Reshaping a minibinder against a PTS EIIA domain

The target, a PTS EIIA type-4 domain-containing protein from Erysipelotrichales: MKAILLVTHSTMCEGVKASCEMIIGQKENLYTCSLTEEGVDNFRVHLAAIIEKLEKEYKEVIIVTDIPNATPYNECYRYILSHKDSHLCLISGMNLAMVIELGMMSSLDMEMKQLVDQVIETGKISICSL

The starting binder, 74 residues long: SDERAIAAYREYARETKDERLKRIAEAIAEVFAENGANEYLLRQYPELLRDKQFRELAEKFGDPRVLRAVERAR

Structure prediction before any mutation:
């Protein structure tokens, strides 16, 4: 089983987790980390702590951020660069469909790269207009 | 009742030789058994819904929502 860590500005990650669990039920491997008004220094400390915890419990961690090149994304990328022996993957451009797919698939014996590619495709397909 | 929908996915997972579709069907059946069937998951995996073996099982068990999802995916 892989861990899923949602990392966003403010409470977006909490809302997406709640919406996901409404559709597929409670997921023990689904976690959140919010960038709050406390600032980047506190966020960096909390982010490192939860990643370390999840790596010990699950070994493989999939991190999903709200938007690329913003603070949540950059701090996750910074962590990955400084921990080269990690089993972390970083995806950005979060939407609910991506997180549902992760929740459905994270318990399967699937290679990380294959899972990531499928989640990205699911996210793209879910974006549509009439 | 969700029993007929769950049965279609479970039997498909037991019989299919497609490893990826097997695991998808198992995951869907587990969610439906524990949390109830929902329209999102019924339609989210069109490759499964278009699979001939799954369509045959959908007809066999006859859950209206599964049959509707199969028809939409054509």
């Amino acid at each position: 089983m892989k861990a899923i860590l949602l990392v966003t500005h403010s409470t977006m990650c909490e809302g997406v987790k709640a919406s996901c669990e409404m559709i597929i039920g409670q997921k023990e491997n689904l976690y959140t980390c919010s960038l709050t008004e406390e600032g980047v220094d506190n966020f960096r400390v909390h982010l490192a702590a939860i990643i370390e915890k999840l790596e010990k419990e699950y070994k493989e961690v999939i991190i999903v951020t709200d938007i690329p090149n913003a603070t949540p994304y950059n701090e996750c990328y910074r962590y990955i660069l400084s921990h080269k022996d990690s089993h972390l993957c970083l995806i950005s451009g979060m939407n609910l469909a991506m997180v549902i797919e992760l929740g459905m698939m994270s318990s399967l014996d699937m290679e990380m790269k294959q899972l990531v590619d499928q989640v990205i495709e699911t996210g793209k397909i879910s974006i549509c207009s009439l | 009742s969700d029993e007929r929908a769950i049965a279609a996915y479970r039997e498909y997972a037991r019989e299919t030789k497609d490893e990826r579709l097997k695991r998808i069907a198992e995951a869907i059946a587990e969610v439906f058994a524990e949390n109830g069937a929902n329209e999102y998951l019924l339609r989210q995996y069109p490759e499964l819904l278009r699979d001939k073996q799954f369509r045959e099982l959908a007809e066999k068990f006859g859950d209206p929502r599964v049959l509707r999802a199969v028809e939409r995916a054509r």

The site is a largely greasy patch formed by the target's Ile23, Ile24, Ile100, Met104, Met105 and Leu108, with acidic Glu101 among them. The binder covers it with its second and third helices and adjoining loops. All structures and outcomes here are computed predictions, not laboratory measurements. Each round mutates the running best, initially the starting binder, and is compared with it.

Problem: Assess whether Arg23→Lys + Ile24→Ala + Leu41→Met damages predicted binding.

Solution: It does; predicted binding suffers. The original side chains rest on the target's Leu108, Met105 and Met104, respectively, and the variant has no reliable placement. Lost hydrophobic bulk at position 24 may contribute, but the three effects cannot be separated.

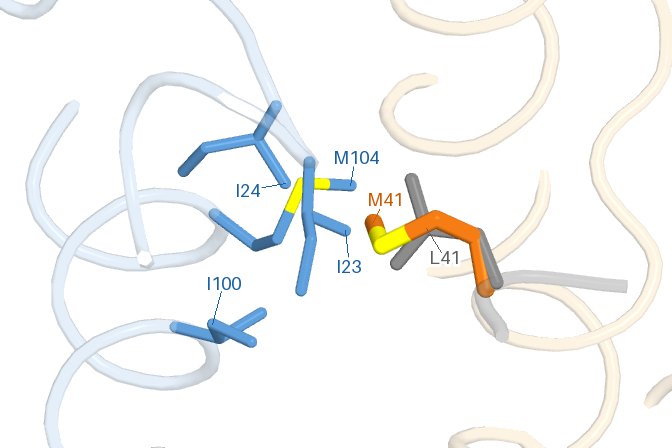
Leu41→Met, overlaid on the earlier pose near target Ile23, Ile24 and Met104, with the old side chain gray, the new orange and the target blue. Here and below, any dashes link polar atoms that lie close in one sampled model; only those that persist from model to model count as bonds in the text.

Problem: What is the expected affinity change for Arg20→Leu + Asn35→Gln + Tyr40→His?

Solution: A predicted decrease. Arg20 and Asn35 only graze the target, whereas Tyr40 lies against target Ile23 and Ile100. The new pose is uncertain, though a smaller, more polar ring plausibly covers those isoleucines less well.

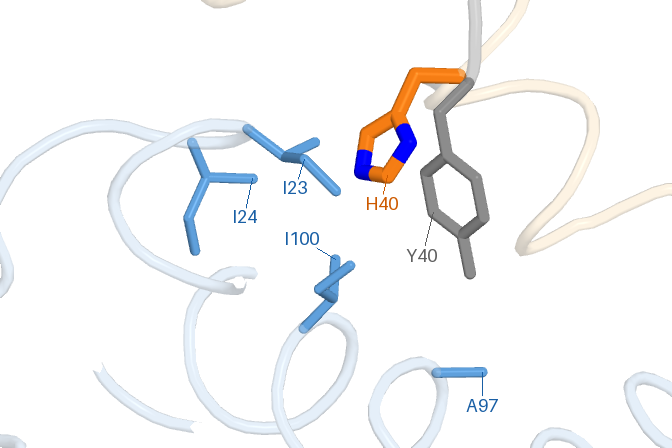
Tyr40→His, overlaid on the earlier pose near target Ile23 and Ile100.

Problem: For Arg20→Tyr + Arg23→Tyr + Ala27→Leu, which way does predicted binding move?

Solution: Downward, with no dependable pose. Two flexible arginines near target Gln118 and Leu108 become rigid rings, while little Ala27, against target Met104, grows. Crowding is possible, but no single mutation can be blamed.

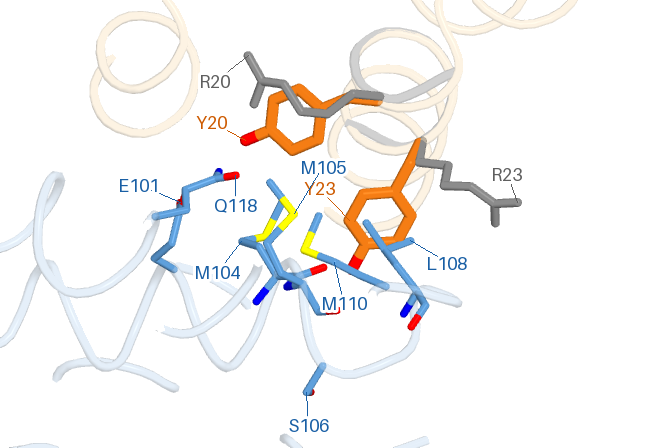
Arg23→Tyr and Arg20→Tyr, overlaid on the earlier pose near target Leu108, Met110 and Gln118.

Problem: Would Leu41→Ile + Tyr45→Val change how the binder is predicted to bind?

Solution: Yes, it is expected to bind more weakly. Leu41 sits on target Met104, and Tyr45 hydrogen-bonds to target Glu101. The variant's placement is unresolved, but valine has no hydroxyl to make that bond, and isoleucine branches differently from leucine.

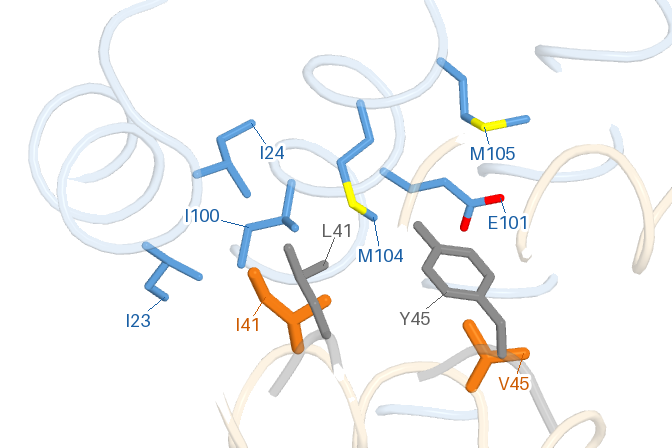
Leu41→Ile and Tyr45→Val near target Glu101 and Met104.

Problem: Does Ile24→Val + Val31→Ile + Tyr40→Phe harm modelled binding?

Solution: It does; modelled binding declines and the pose becomes doubtful. These residues meet the target's Met105, its Ile24 and Met104, and its Ile23 and Ile100, respectively. All three swaps are conservative, and the old contacts do not explain the loss.

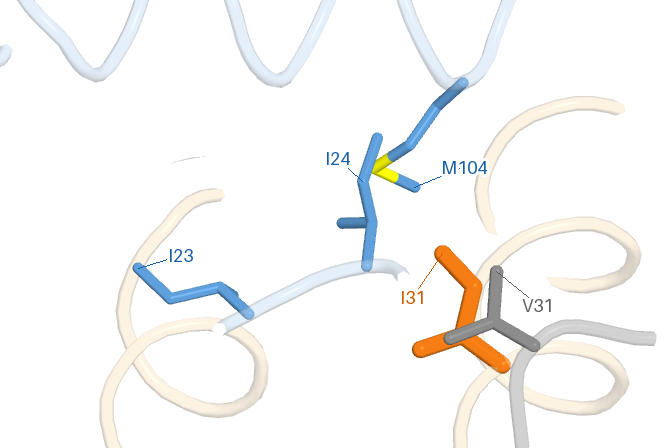
Val31→Ile near target Ile24 and Met104.

Problem: What affinity change is expected from Gln44→Leu?

Solution: A predicted increase. In the third helix, Gln44 only brushes target Thr122, but leucine settles onto target Ala97 and Ile100, while the binder's Tyr40 gives up its Ile100 contact. A nonpolar side chain probably suits this greasy spot better than an amide. This becomes the running best.

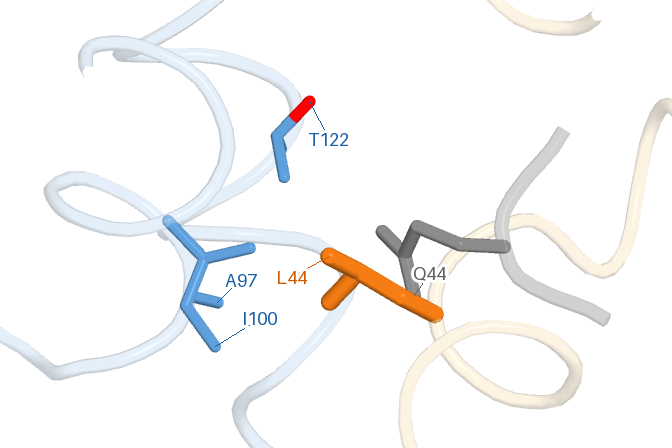
Gln44→Leu near target Ala97, Ile100 and Thr122.

Problem: For Arg23→Lys + Val31→Tyr, give the direction of any change in predicted binding.

Solution: Downward; predicted binding deteriorates, so the running best stays. Arg23 lies along target Leu108 and Met110, and Val31 fits against target Ile24 and Met104. No trustworthy pose emerges; tyrosine may be too large for valine's place.

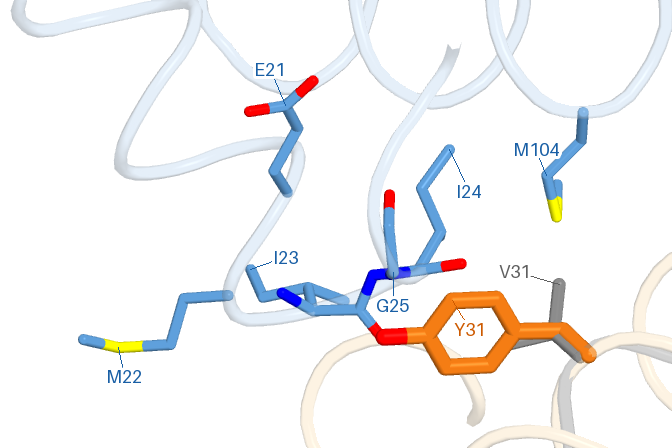
Val31→Tyr, overlaid on the earlier pose near target Ile24 and Met104.

Problem: Would Arg20→Gln + Ile28→Leu + Asn38→Asp bind any differently from the running best?

Solution: Yes, far more weakly in the prediction, and without a settled pose. Arg20 leans on target Gln118, Ile28 skims target Met104, and Asn38, in a loop, hydrogen-bonds to the backbone of target Ile23. Aspartate lacks asparagine's hydrogen-bond donor, which is one possible cause.

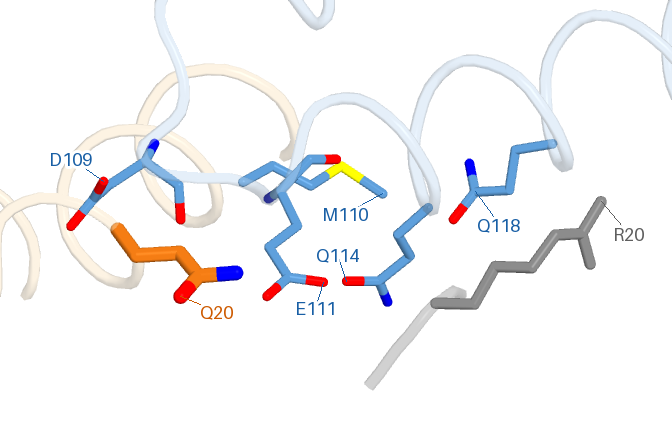
Arg20→Gln, overlaid on the earlier pose near target Gln114 and Gln118.

Problem: Assess whether Arg23→Gln + Ile24→Val + Glu30→Lys damages predicted binding.

Solution: It doesn't; predicted binding improves. Position 23 keeps target Met110 but releases Leu108, Val24 still meets target Met105, and Lys30 newly grazes target Ser107. The binder's Arg20 gains a salt bridge to target Glu101 and a hydrogen bond to target Thr122, which may help. All three mutations go forward, sharing the credit.

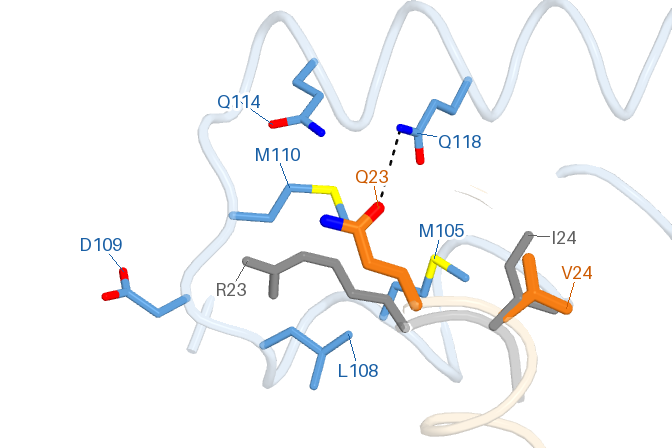
Arg23→Gln and Ile24→Val near target Met105, Leu108 and Met110.

Problem: What is the expected affinity change for Ala27→Glu + Ile28→Val + Tyr45→Phe?

Solution: A large predicted decrease, with the placement in doubt. Glutamate brings charge to where Ala27 meets target Met104 and Met105, valine trims a residue bordering that Met104, and phenylalanine lacks the hydroxyl that bonds to target Glu101. Any of these could matter.

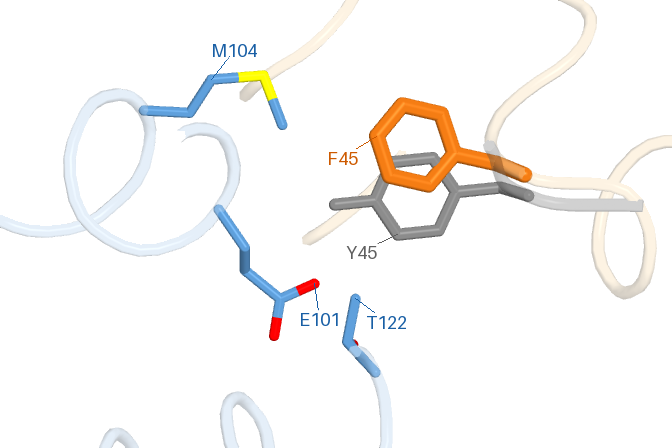
Tyr45→Phe, overlaid on the earlier pose near target Glu101 and Met104.

Problem: For Tyr9→Phe + Ala27→Gly + Ala37→Val, which way does modelled binding go?

Solution: Upward, and all three are kept. Positions 9 and 37 make no lasting target contact before or after, and Gly27 only skims target Met104 and Leu108. The binder's Gln23 gains a hydrogen bond to target Gln114 and its Asn38 now nestles against target Ile23, while Arg20 loses both recent bonds. The benefit may be indirect, through a small resettling of the binder.

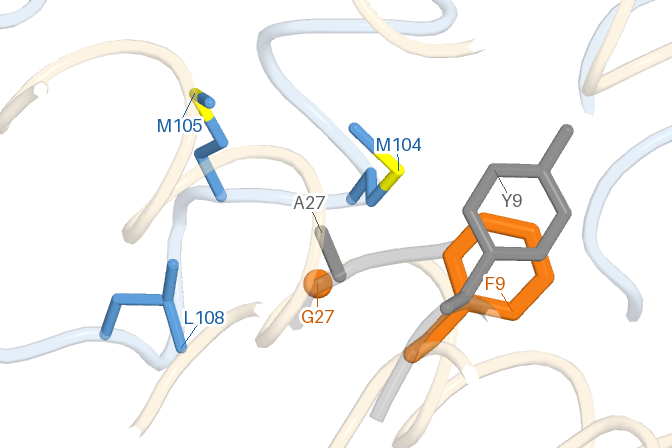
Ala27→Gly and Tyr9→Phe, with target Met104, Met105 and Leu108.

Problem: Would Asn38→Leu + Leu44→Trp alter predicted binding?

Solution: Yes, it is predicted to be much weaker, with no convincing pose. Asn38 now bonds to the backbone of target Met22 and Ile23, which a leucine side chain cannot do. Tryptophan may also overfill Leu44's place on target Ala97 and Ile100.

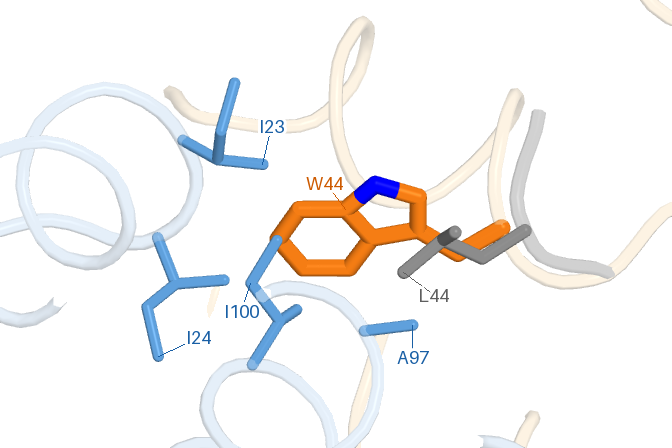
Leu44→Trp, overlaid on the earlier pose near target Ala97 and Ile100.

Problem: Does Ile28→Ser harm modelled binding?

Solution: It does; modelled binding suffers greatly. Both side chains only graze target Met104. The binder's Leu41 loses target Ile23, while Arg20 regains its bonds to target Glu101 and Thr122. These contacts hardly explain so large a drop. Isoleucine may brace the binder's own helices, which would also fit the losses in rounds containing leucine or valine here.

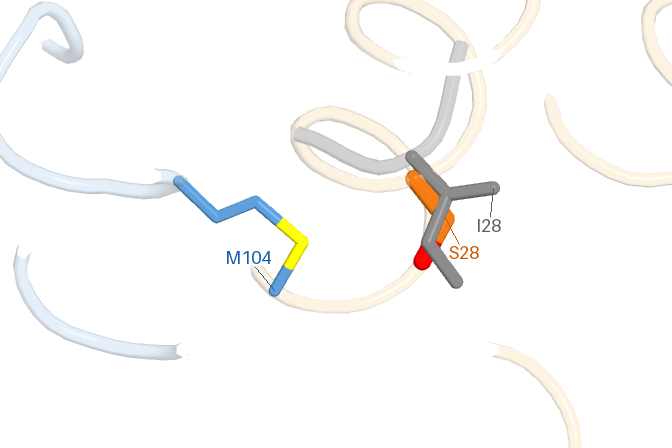
Ile28→Ser beside target Met104.

Problem: What affinity change is expected from Arg20→Gln + Val31→Tyr + Tyr45→His?

Solution: A steep predicted decrease, and the pose is unreliable. Arg20 rests on target Gln118, Val31 on target Ile24 and Met104, and Tyr45 bonds to target Glu101 while covering Met104. Histidine may be too short for that double job, though the other two mutations also appear in earlier losses.

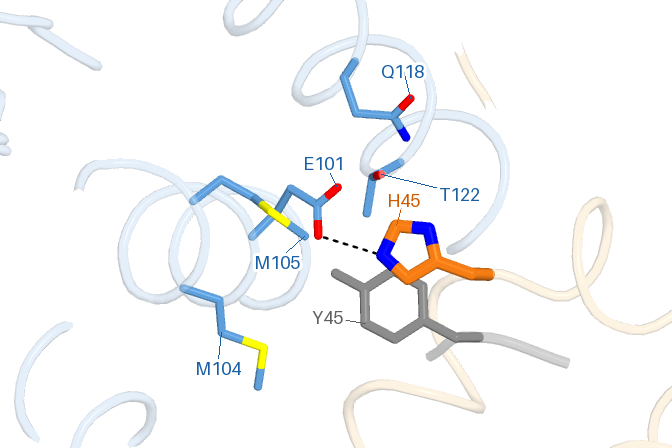
Tyr45→His near target Glu101 and Met104.

Problem: For Leu41→Phe, indicate the direction of any change in predicted binding.

Solution: Sharply downward. Leucine touches target Ile23, Ile24 and Met104; phenylalanine instead meets target Glu101, Met104 and Met105, and the binder shifts. Its Lys30 and Glu34 reach target Leu108 and its Val31 reaches Met105, but Arg20 and Gln23 lose target Gln118, Met110 and Gln114. The ring apparently cannot fit leucine's niche, consistent with a need for that particular shape.

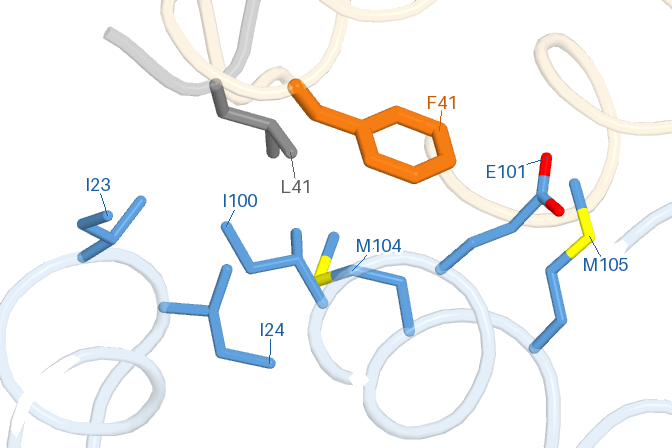
Leu41→Phe among target Ile23, Ile24, Glu101, Met104 and Met105.

Problem: Would Gln23→Tyr + Val24→Trp bind any differently from the running best?

Solution: Yes, more strongly in the prediction, and both are kept. Tyr23 trades a hydrogen bond to target Gln114 for packing against it, retaining Met110. Position 24 leaves target Met105, and the tryptophan lies on target Gln118 and hydrogen-bonds to Glu101, presumably through its ring NH. The binder's Arg20 adds a backbone hydrogen bond with target Gln118, and its Glu26 meets target Leu108. Tyr23 also appears in the third round's loss, so its partners probably matter.

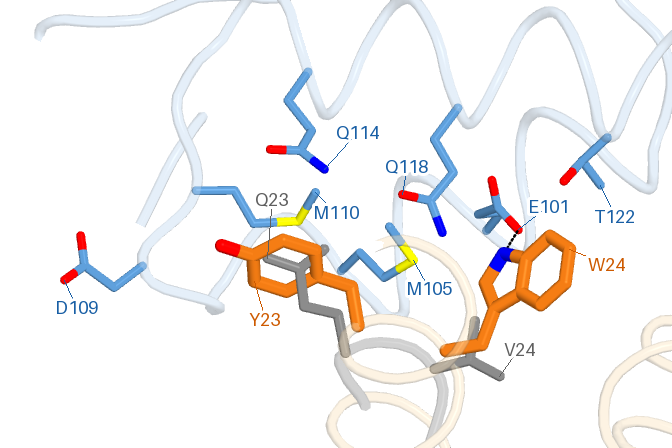
Gln23→Tyr and Val24→Trp near target Glu101, Met110, Gln114 and Gln118.

This last variant is the overall best, predicted to bind far better than the start and with a confidently modelled interface. It carries Tyr9→Phe + Arg23→Tyr + Ile24→Trp + Ala27→Gly + Glu30→Lys + Ala37→Val + Gln44→Leu.

Its sequence: SDERAIAAFREYARETKDERLKYWAEGIAKVFAENGVNEYLLRLYPELLRDKQFRELAEKFGDPRVLRAVERAR

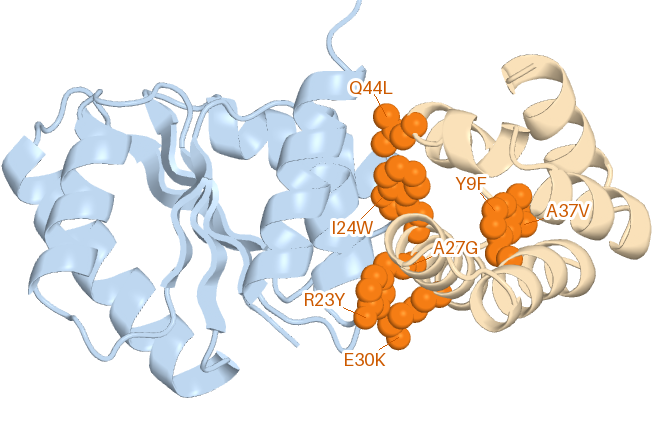
The final complex, with the target pale blue, the binder pale orange and side chains that differ from the start as orange spheres.

What, then, does this target want? The predictions favor aliphatic side chains over its greasy centre: the binder's Val31 and Leu41 on target Ile24 and Met104, Ile28 beside that methionine, and Leu44 on target Ala97 and Ile100. They favor polar anchors too, with binder Asn38 bonding to the target backbone at Ile23, and binder Tyr45 and Trp24 bonding to target Glu101. At the rim, they favor Tyr23 and Trp24 as a pair, spread over target Met110, Gln114 and Gln118, with a small residue at binder position 27.

The clearest things to avoid, each predicted to be costly on its own, are phenylalanine at binder position 41 and serine at 28. Rings at 31 or 44, bulk or charge at 27, and replacing Asn38 or Tyr45 also look unfavorable, though that evidence comes only from combined mutations.